Editing a nanobody against a DUF4258 protein

The target is a bacterial DUF4258 domain-containing protein.

Target sequence: MGRRRIARLVKAGEYQMTRHAYDQMIARDIFIRQVEDAVVNGRVAGRWAERDGEKLAIIGERFNGDFIKVVVKDSEIPKVITVCYPYEEID

Starting nanobody sequence: QLQLVESGGGLVQAGGSLRLSCTASGSAGEMGWFRQGPGKEREFVAVILVSSGSTYYVDSVKGRFTISRDNAKNTLYLQMNSLKSEDTAVYYCAAGQVVGDLYRKYWGKGTRVTVSS

Structure prediction before any mutation:
Amino acid sequence: MGRRRIARLVKAGEYQMTRHAYDQMIARDIFIRQVEDAVVNGRVAGRWAERDGEKLAIIGERFNGDFIKVVVKDSEIPKVITVCYPYEEID
Amino acid sequence: QLQLVESGGGLVQAGGSLRLSCTASGSAGEMGWFRQGPGKEREFVAVILVSSGSTYYVDSVKGRFTISRDNAKNTLYLQMNSLKSEDTAVYYCAAGQVVGDLYRKYWGKGTRVTVSS
């Protein structure tokens, strides 16, 4: 339910991204389109609850075989809060 | 507020070339080109990460279009070669910038490219 809602909204461009996530994306040479594709088409690799909503860790493929990990908060407007490699710990 | 001004559009015959320019009023982390053809939705064309120079293109323009940037002039370019009628569209410059704690995307007003057969 929440996973499909997040995918629909991100595909429609109806999401937010934190400065932290954006800086991580840029530092790792990851394009915004790859982040969006990961959230829309990727595999949920983890989830956990917090007071203000659930967070999902999603693994998606970069162009040419590499993988990225995107953490998205399941709020009214989905918020991308982390972009890193799958082996990295979530800040 | 980041402002983006495109130029360089026009009428060109199939097989010809055009170079589009986009001047930005400030810095951005990611810049790119999108296009909207007659009766179609806006579609991705090309993007460049400003810090690294890494680029990515939609398959239909690979080998024909080259995105580049002049950092000193805050200007983004799209060199379009071997133009086809299906490249006819309004081309939009886009840029991503963090404002406060959130990422925002900005768009230019567009420049028209018409490819005649």
């Amino acid at each position: 339910m929440g996973r499909r809602r997040i995918a629909r909204l991100v595909k429609a461009g109806e999401y937010q991204m934190t400065r932290h996530a954006y800086d991580q994306m840029i530092a790792r040479d990851i394009f915004i389109r790859q982040v969006e594709d990961a959230v829309v088409n990727g595999r949920v690799a983890g989830r956990w609850a917090e007071r203000d909503g659930e967070k999902l860790a999603i693994i998606g493929e970069r162009f040419n075989g590499d993988f990225i990990k995107v953490v998205v908060k399941d709020s009214e407007i989905p918020k991308v809060i982390t972009v890193c490699y799958p082996y990295e710990e979530i800040d | 507020q980041l402002q983006l001004v495109e130029s360089g559009g026009g009428l060109v015959q199939a097989g010809g070339s055009l170079r589009l320019s986009c001047t930005a009023s400030g810095s951005a982390g990611e810049m790119g080109w999108f296009r909207q053809g007659p009766g179609k939705e806006r579609e991705f064309v090309a993007v460049i990460l400003v810090s690294s120079g890494s680029t990515y293109y939609v398959d239909s323009v690979k080998g024909r279009f080259t995105i580049s940037r002049d950092n000193a002039k805050n200007t983004l370019y799209l060199q379009m070669n071997s133009l086809k009628s299906e490249d006819t569209a309004v081309y939009y410059c886009a840029a991503g910038q963090v404002v406060g704690d959130l990422y925002r995307k900005y768009w230019g007003k567009g420049t028209r490219v018409t490819v005649s057969s």

All structures and binding effects here are predicted by computation, not measured.

Q: The backbone of binder D101 (numbering runs sequentially along each chain) hydrogen-bonds to that of target R19. What does D101W do?

A: Predicted affinity falls sharply, so the starting design remains the baseline. No reliable complex emerges, perhaps because tryptophan is too bulky where the two backbones meet.

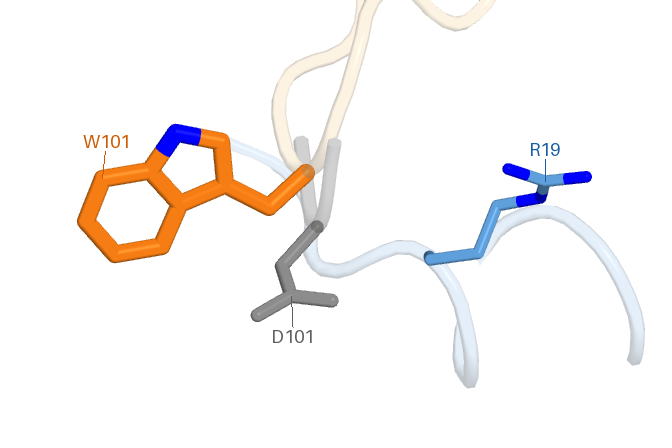
D101W beside target R19, with the old side chain gray, the new one orange and the target blue. These views use one predicted model apiece and draw its polar contacts as dashes; some don't hold up in repeat predictions, and the text doesn't count them.

Q: Binder L49 rests against target D29 and F31. How does L49I fare?

A: Predicted affinity rises, and this becomes the baseline. Isoleucine keeps target F31 and trades D29 for I26, while binder G96 gains a backbone hydrogen bond to target Y22. Branching closer to the backbone probably steers this greasy side chain toward a better, nonpolar partner.

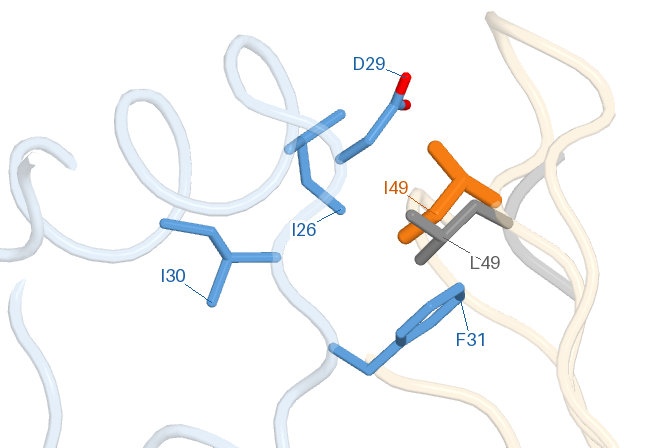
L49I among target I26, D29, I30 and F31.

Q: Binder I49 touches target I26 and F31, while binder R104 has no lasting contact. What about I49R/R104Y?

A: The modelled interaction gets weaker. Binder R49 adds a salt bridge to target D29 and a hydrogen bond to the target's I30 backbone, and the tyrosine finds no partner. Binder S52 and S54 lose their hydrogen bonds to target D29, suggesting that arginine displaces existing partners.

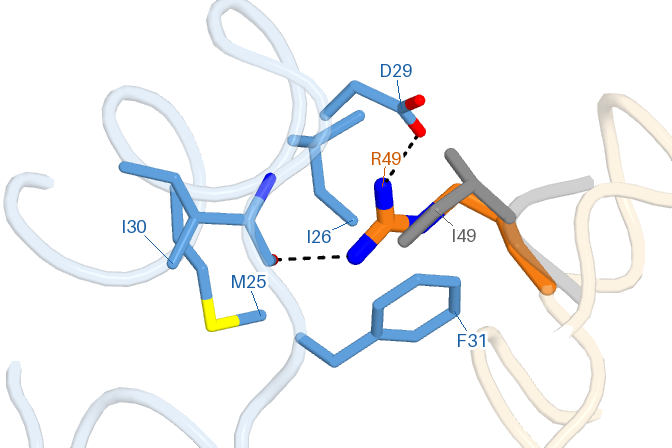
I49R with target M25, I26, D29, I30 and F31.

Q: Binder D101 bonds to the backbone of target R19, and binder L102 leans on target Q16. What follows from D101Y/L102Y?

A: Predicted affinity decreases. Binder Y102 still meets target Q16, but Y101 only grazes the target's M17 to R19 stretch. The lost backbone bond is a plausible cause.

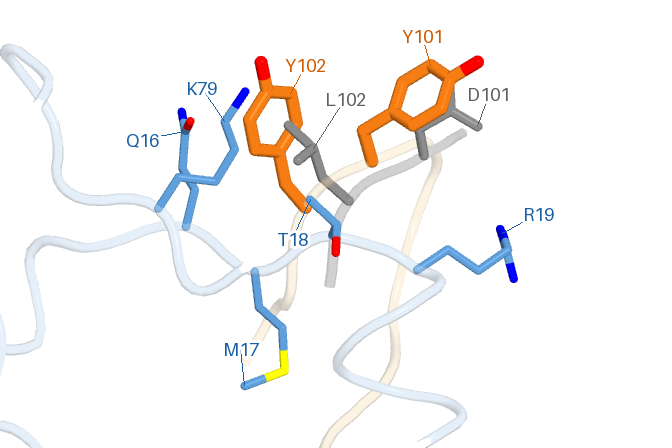
D101Y/L102Y near target Q16, M17, T18, R19 and K79.

Q: Binder Y103 nestles against target M17, Y22 and I32, pairing backbones with M17. What happens with Y103W?

A: This edit is expected to reduce affinity greatly. Tryptophan keeps those contacts and adds target Y15, but binder G96 loses its bond to target Y22, and binder S54 its packing against target D29. The larger ring may push its neighbors out of position.

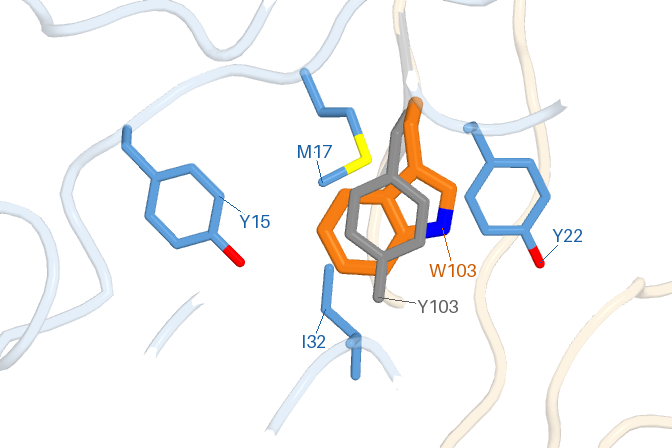
Y103W with target Y15, M17, Y22 and I32.

Q: Binder I49 sits on target I26 and F31, and binder L102 on target Q16. How does I49V/L102N compare?

A: The modelled interaction gets much weaker. Valine keeps both partners, asparagine hydrogen-bonds to target Q16, and binder D101 gains a salt bridge to target K79. However, binder G100 and D101 lose their backbone bonds to target R19, while binder V98 gains one. That loop rearrangement may be costly, though either edit could be responsible.

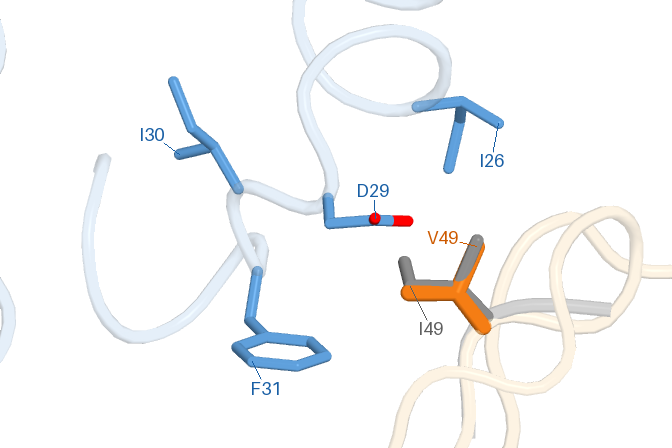
I49V beside target I26, D29, I30 and F31.

Q: Binder E30 touches target F31 and hydrogen-bonds to target Y22 and I32, while binder G100 bonds through its backbone to target R19. What does E30R/G100E do?

A: Predicted affinity falls steeply, with no dependable binding arrangement. Arginine cannot accept a backbone hydrogen bond as glutamate does, and replacing glycine restricts the loop. Either could explain the loss.

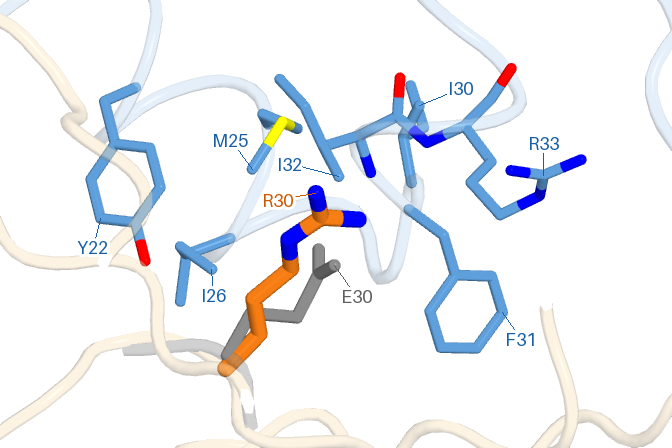
E30R laid onto the earlier design's pose, near target Y22, F31, I32 and R33.

Q: Binder D101 meets target R19 backbone to backbone. Does D101T make a difference?

A: Predicted affinity decreases. The backbone bond survives, so the contacts do not explain why. Aspartate's negative charge may be useful near the target's arginine.

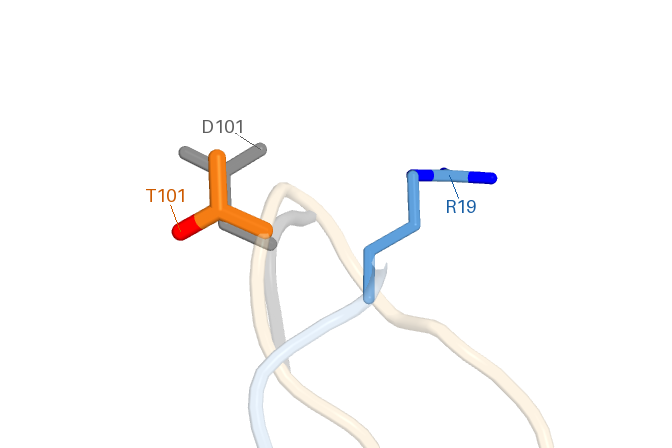
D101T next to target R19.

Q: Binder G29 makes a backbone hydrogen bond to target Y22, and binder Y56 lies against target F31 and F63. What comes of G29K/Y56N?

A: The modelled interaction gets stronger, and both edits join the baseline. Lysine runs along target Y22 and I26 and forms a salt bridge with target D23. Asparagine retains only target F31, and binder I49 picks up target D29. The lysine contacts look helpful, but neither edit is tested alone.

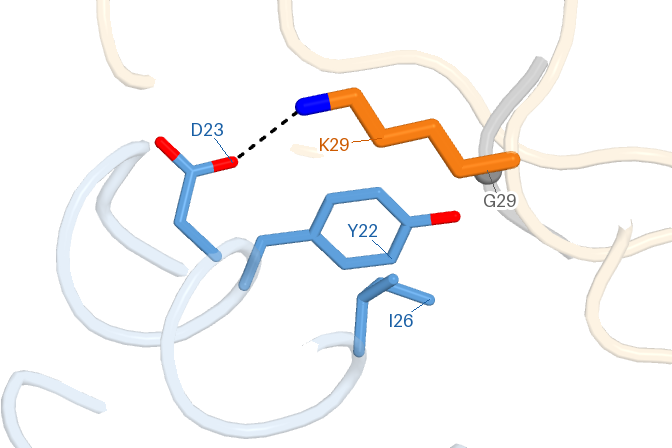
G29K with target Y22, D23 and I26.

Q: Binder E30 touches target I32 and bonds to its backbone, while binder K105 forms a salt bridge with target E36. How does E30D/K105L fare?

A: Predicted affinity falls a long way, and the binder's placement becomes uncertain. Aspartate may be too short to reach that backbone, and leucine cannot form the salt bridge.

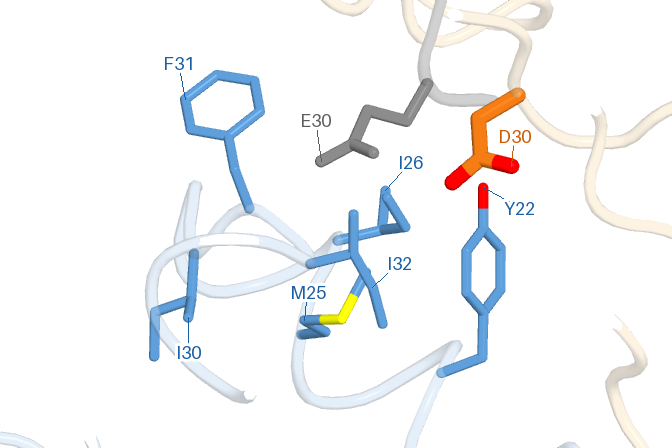
E30D among target Y22, M25, I26, I30, F31 and I32.

Q: Binder E30 bonds to the target's I32 backbone, and binder S54 to target D29. What about E30R/S54N?

A: The pair is expected to reduce affinity severely, and no convincing complex forms. Every trial replacing binder E30 has gone this way, which suggests the glutamate matters, although a second edit always accompanies the change.

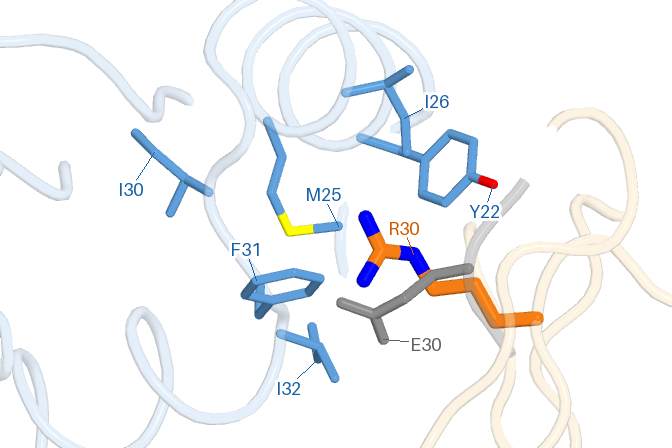
E30R with target Y22, M25, I26, I30, F31 and I32.

Q: In this baseline, binder I49 contacts target I26, D29 and F31, while binder D101 only brushes target M17 to R19. What does I49L/D101E do?

A: Predicted affinity falls. Glutamate makes both a backbone bond and a salt bridge with target R19, but leucine lets go of target I26. That loss probably counts, given the earlier preference for isoleucine.

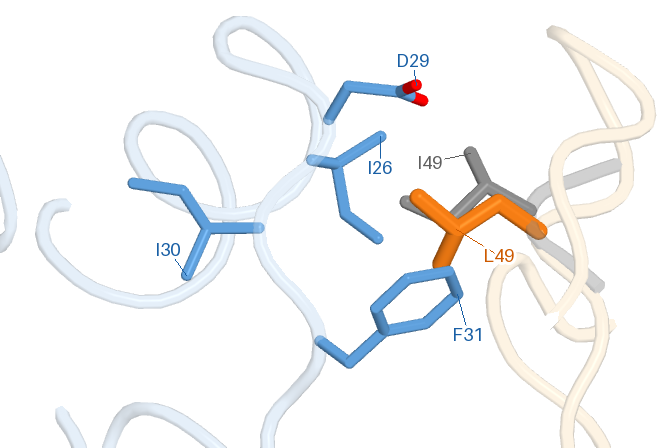
I49L near target I26, D29, I30 and F31.

Q: With binder I49 against target I26, D29 and F31, what does I49R do alone?

A: The modelled interaction gets far weaker. Arginine again bonds to target D29 and the I30 backbone, but binder S52 loses its bond to target D29, and binder K29 loses target D23 and I26. A long, charged side chain seems to disturb more than it adds.

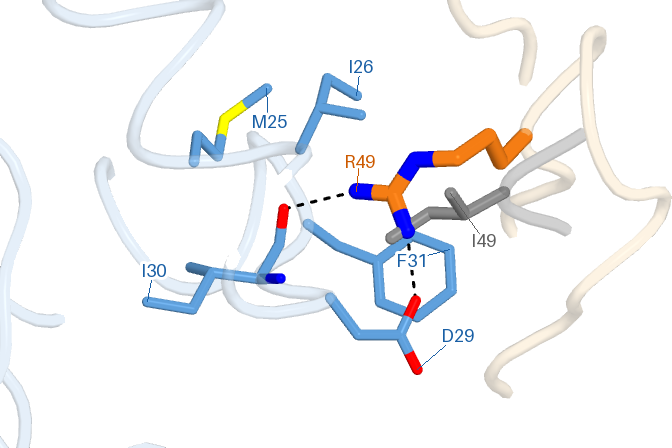
I49R beside target M25, I26, D29, I30 and F31.

Q: Binder V47 touches target F31, and binder Y103 covers target M17, Y22 and I32. What follows from V47L/Y103D?

A: Predicted affinity decreases sharply, leaving no trustworthy structure. Swapping a ring for a small charged group on this largely nonpolar patch is a likely cause, though the larger leucine may contribute.

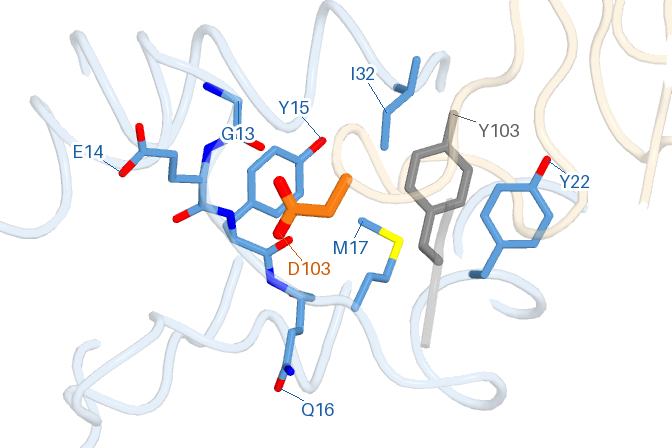
Y103D laid onto the earlier design's pose, near target Y15, M17, Y22 and I32.

Q: Binder K29 lies along target Y22 and I26 and pairs with target D23, while binder K105 pairs with target E36. How does K29N/K105V compare?

A: These edits are expected to reduce affinity substantially, and the binder cannot be placed reliably. Removing both salt bridges may be the reason, but their shares cannot be separated.

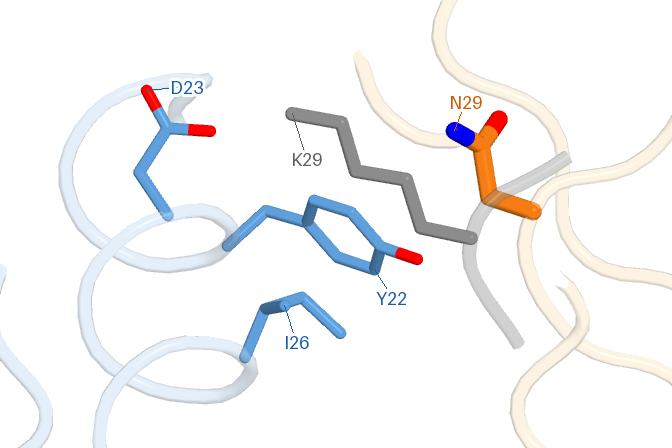
K29N with target Y22, D23 and I26.

Q: Binder K29 contacts target Y22, D23 and I26, and binder V98 rests on target R19 and Y22. What happens with K29G/V98L?

A: Predicted affinity increases, making this the baseline. Glycine gives up the salt bridge, while leucine keeps valine's partners and also reaches target M17. Binder E30 gains target F31 and binder N56 gains target F63, though binder S54 loses its hydrogen bond to target D29. Fuller nonpolar packing may outweigh the losses, but the credit belongs to the pair.

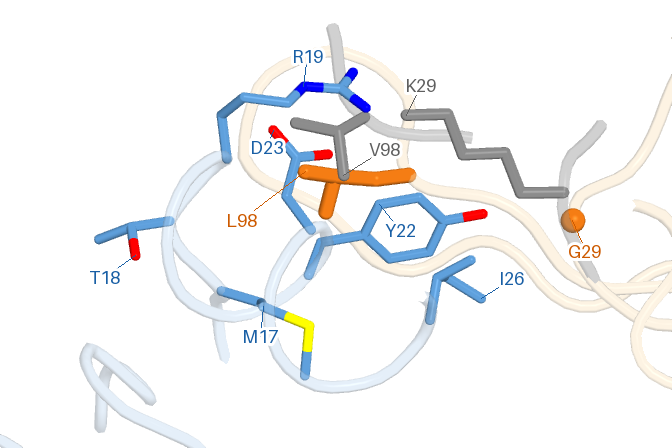
K29G/V98L among target M17, T18, R19, Y22, D23 and I26.

Q: Binder L98 spans target M17, R19 and Y22. What does L98T do?

A: The modelled interaction gets weaker. Threonine adds a hydrogen bond to target R19 but no longer reaches M17, and the packing just gained by binder E30 and N56 disappears. Nonpolar reach appears to matter more here than an extra polar bond.

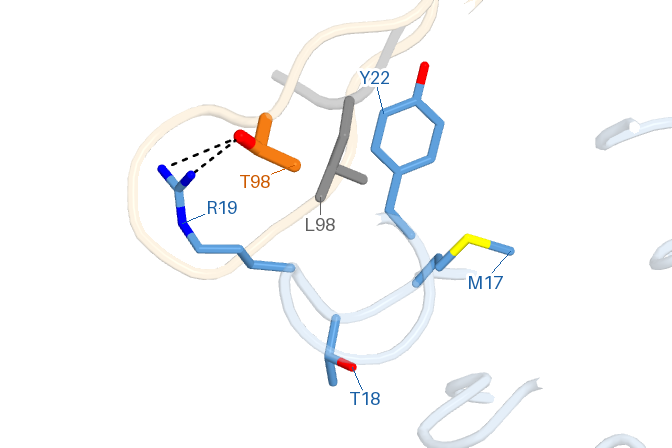
L98T beside target M17, T18, R19 and Y22.

The best design overall carries L49I/Y56N/V98L, with binder position 29 back at glycine. Its predicted affinity is far above that of the starting nanobody, and its interface is modelled with confidence.

Final sequence: QLQLVESGGGLVQAGGSLRLSCTASGSAGEMGWFRQGPGKEREFVAVIIVSSGSTNYVDSVKGRFTISRDNAKNTLYLQMNSLKSEDTAVYYCAAGQLVGDLYRKYWGKGTRVTVSS

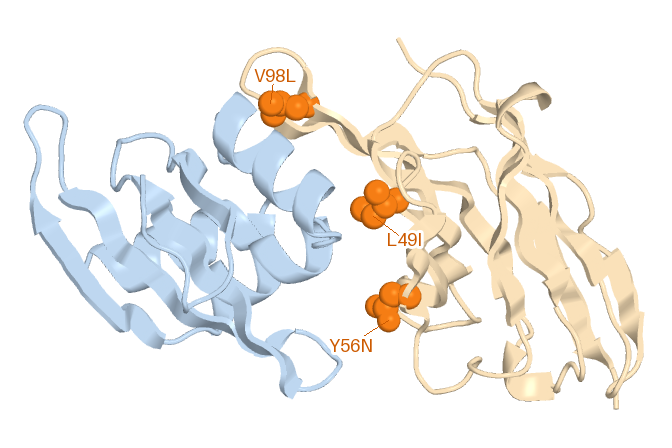
The final complex, with the target pale blue, the binder pale orange and side chains that differ from the start as orange spheres.

The predictions favor well-fitted nonpolar side chains at the heart of this interface: binder I49 against target I26 and F31, binder L98 across target M17, R19 and Y22, and the ring of binder Y103 on target Y22 and I32. Around them, they favor keeping binder E30 at the target's I32 backbone, binder S52 at target D29 and binder K105 at target E36, though no edit isolates these three. Aspartate is preferred at binder position 101, beside the target's Q16 to R19 loop.

The changes to avoid in the binder are arginine at 49, threonine at 98 or 101, and tryptophan at 101 or 103. An added salt bridge or hydrogen bond is not expected to enhance affinity reliably when it comes at the expense of existing packing or bonds.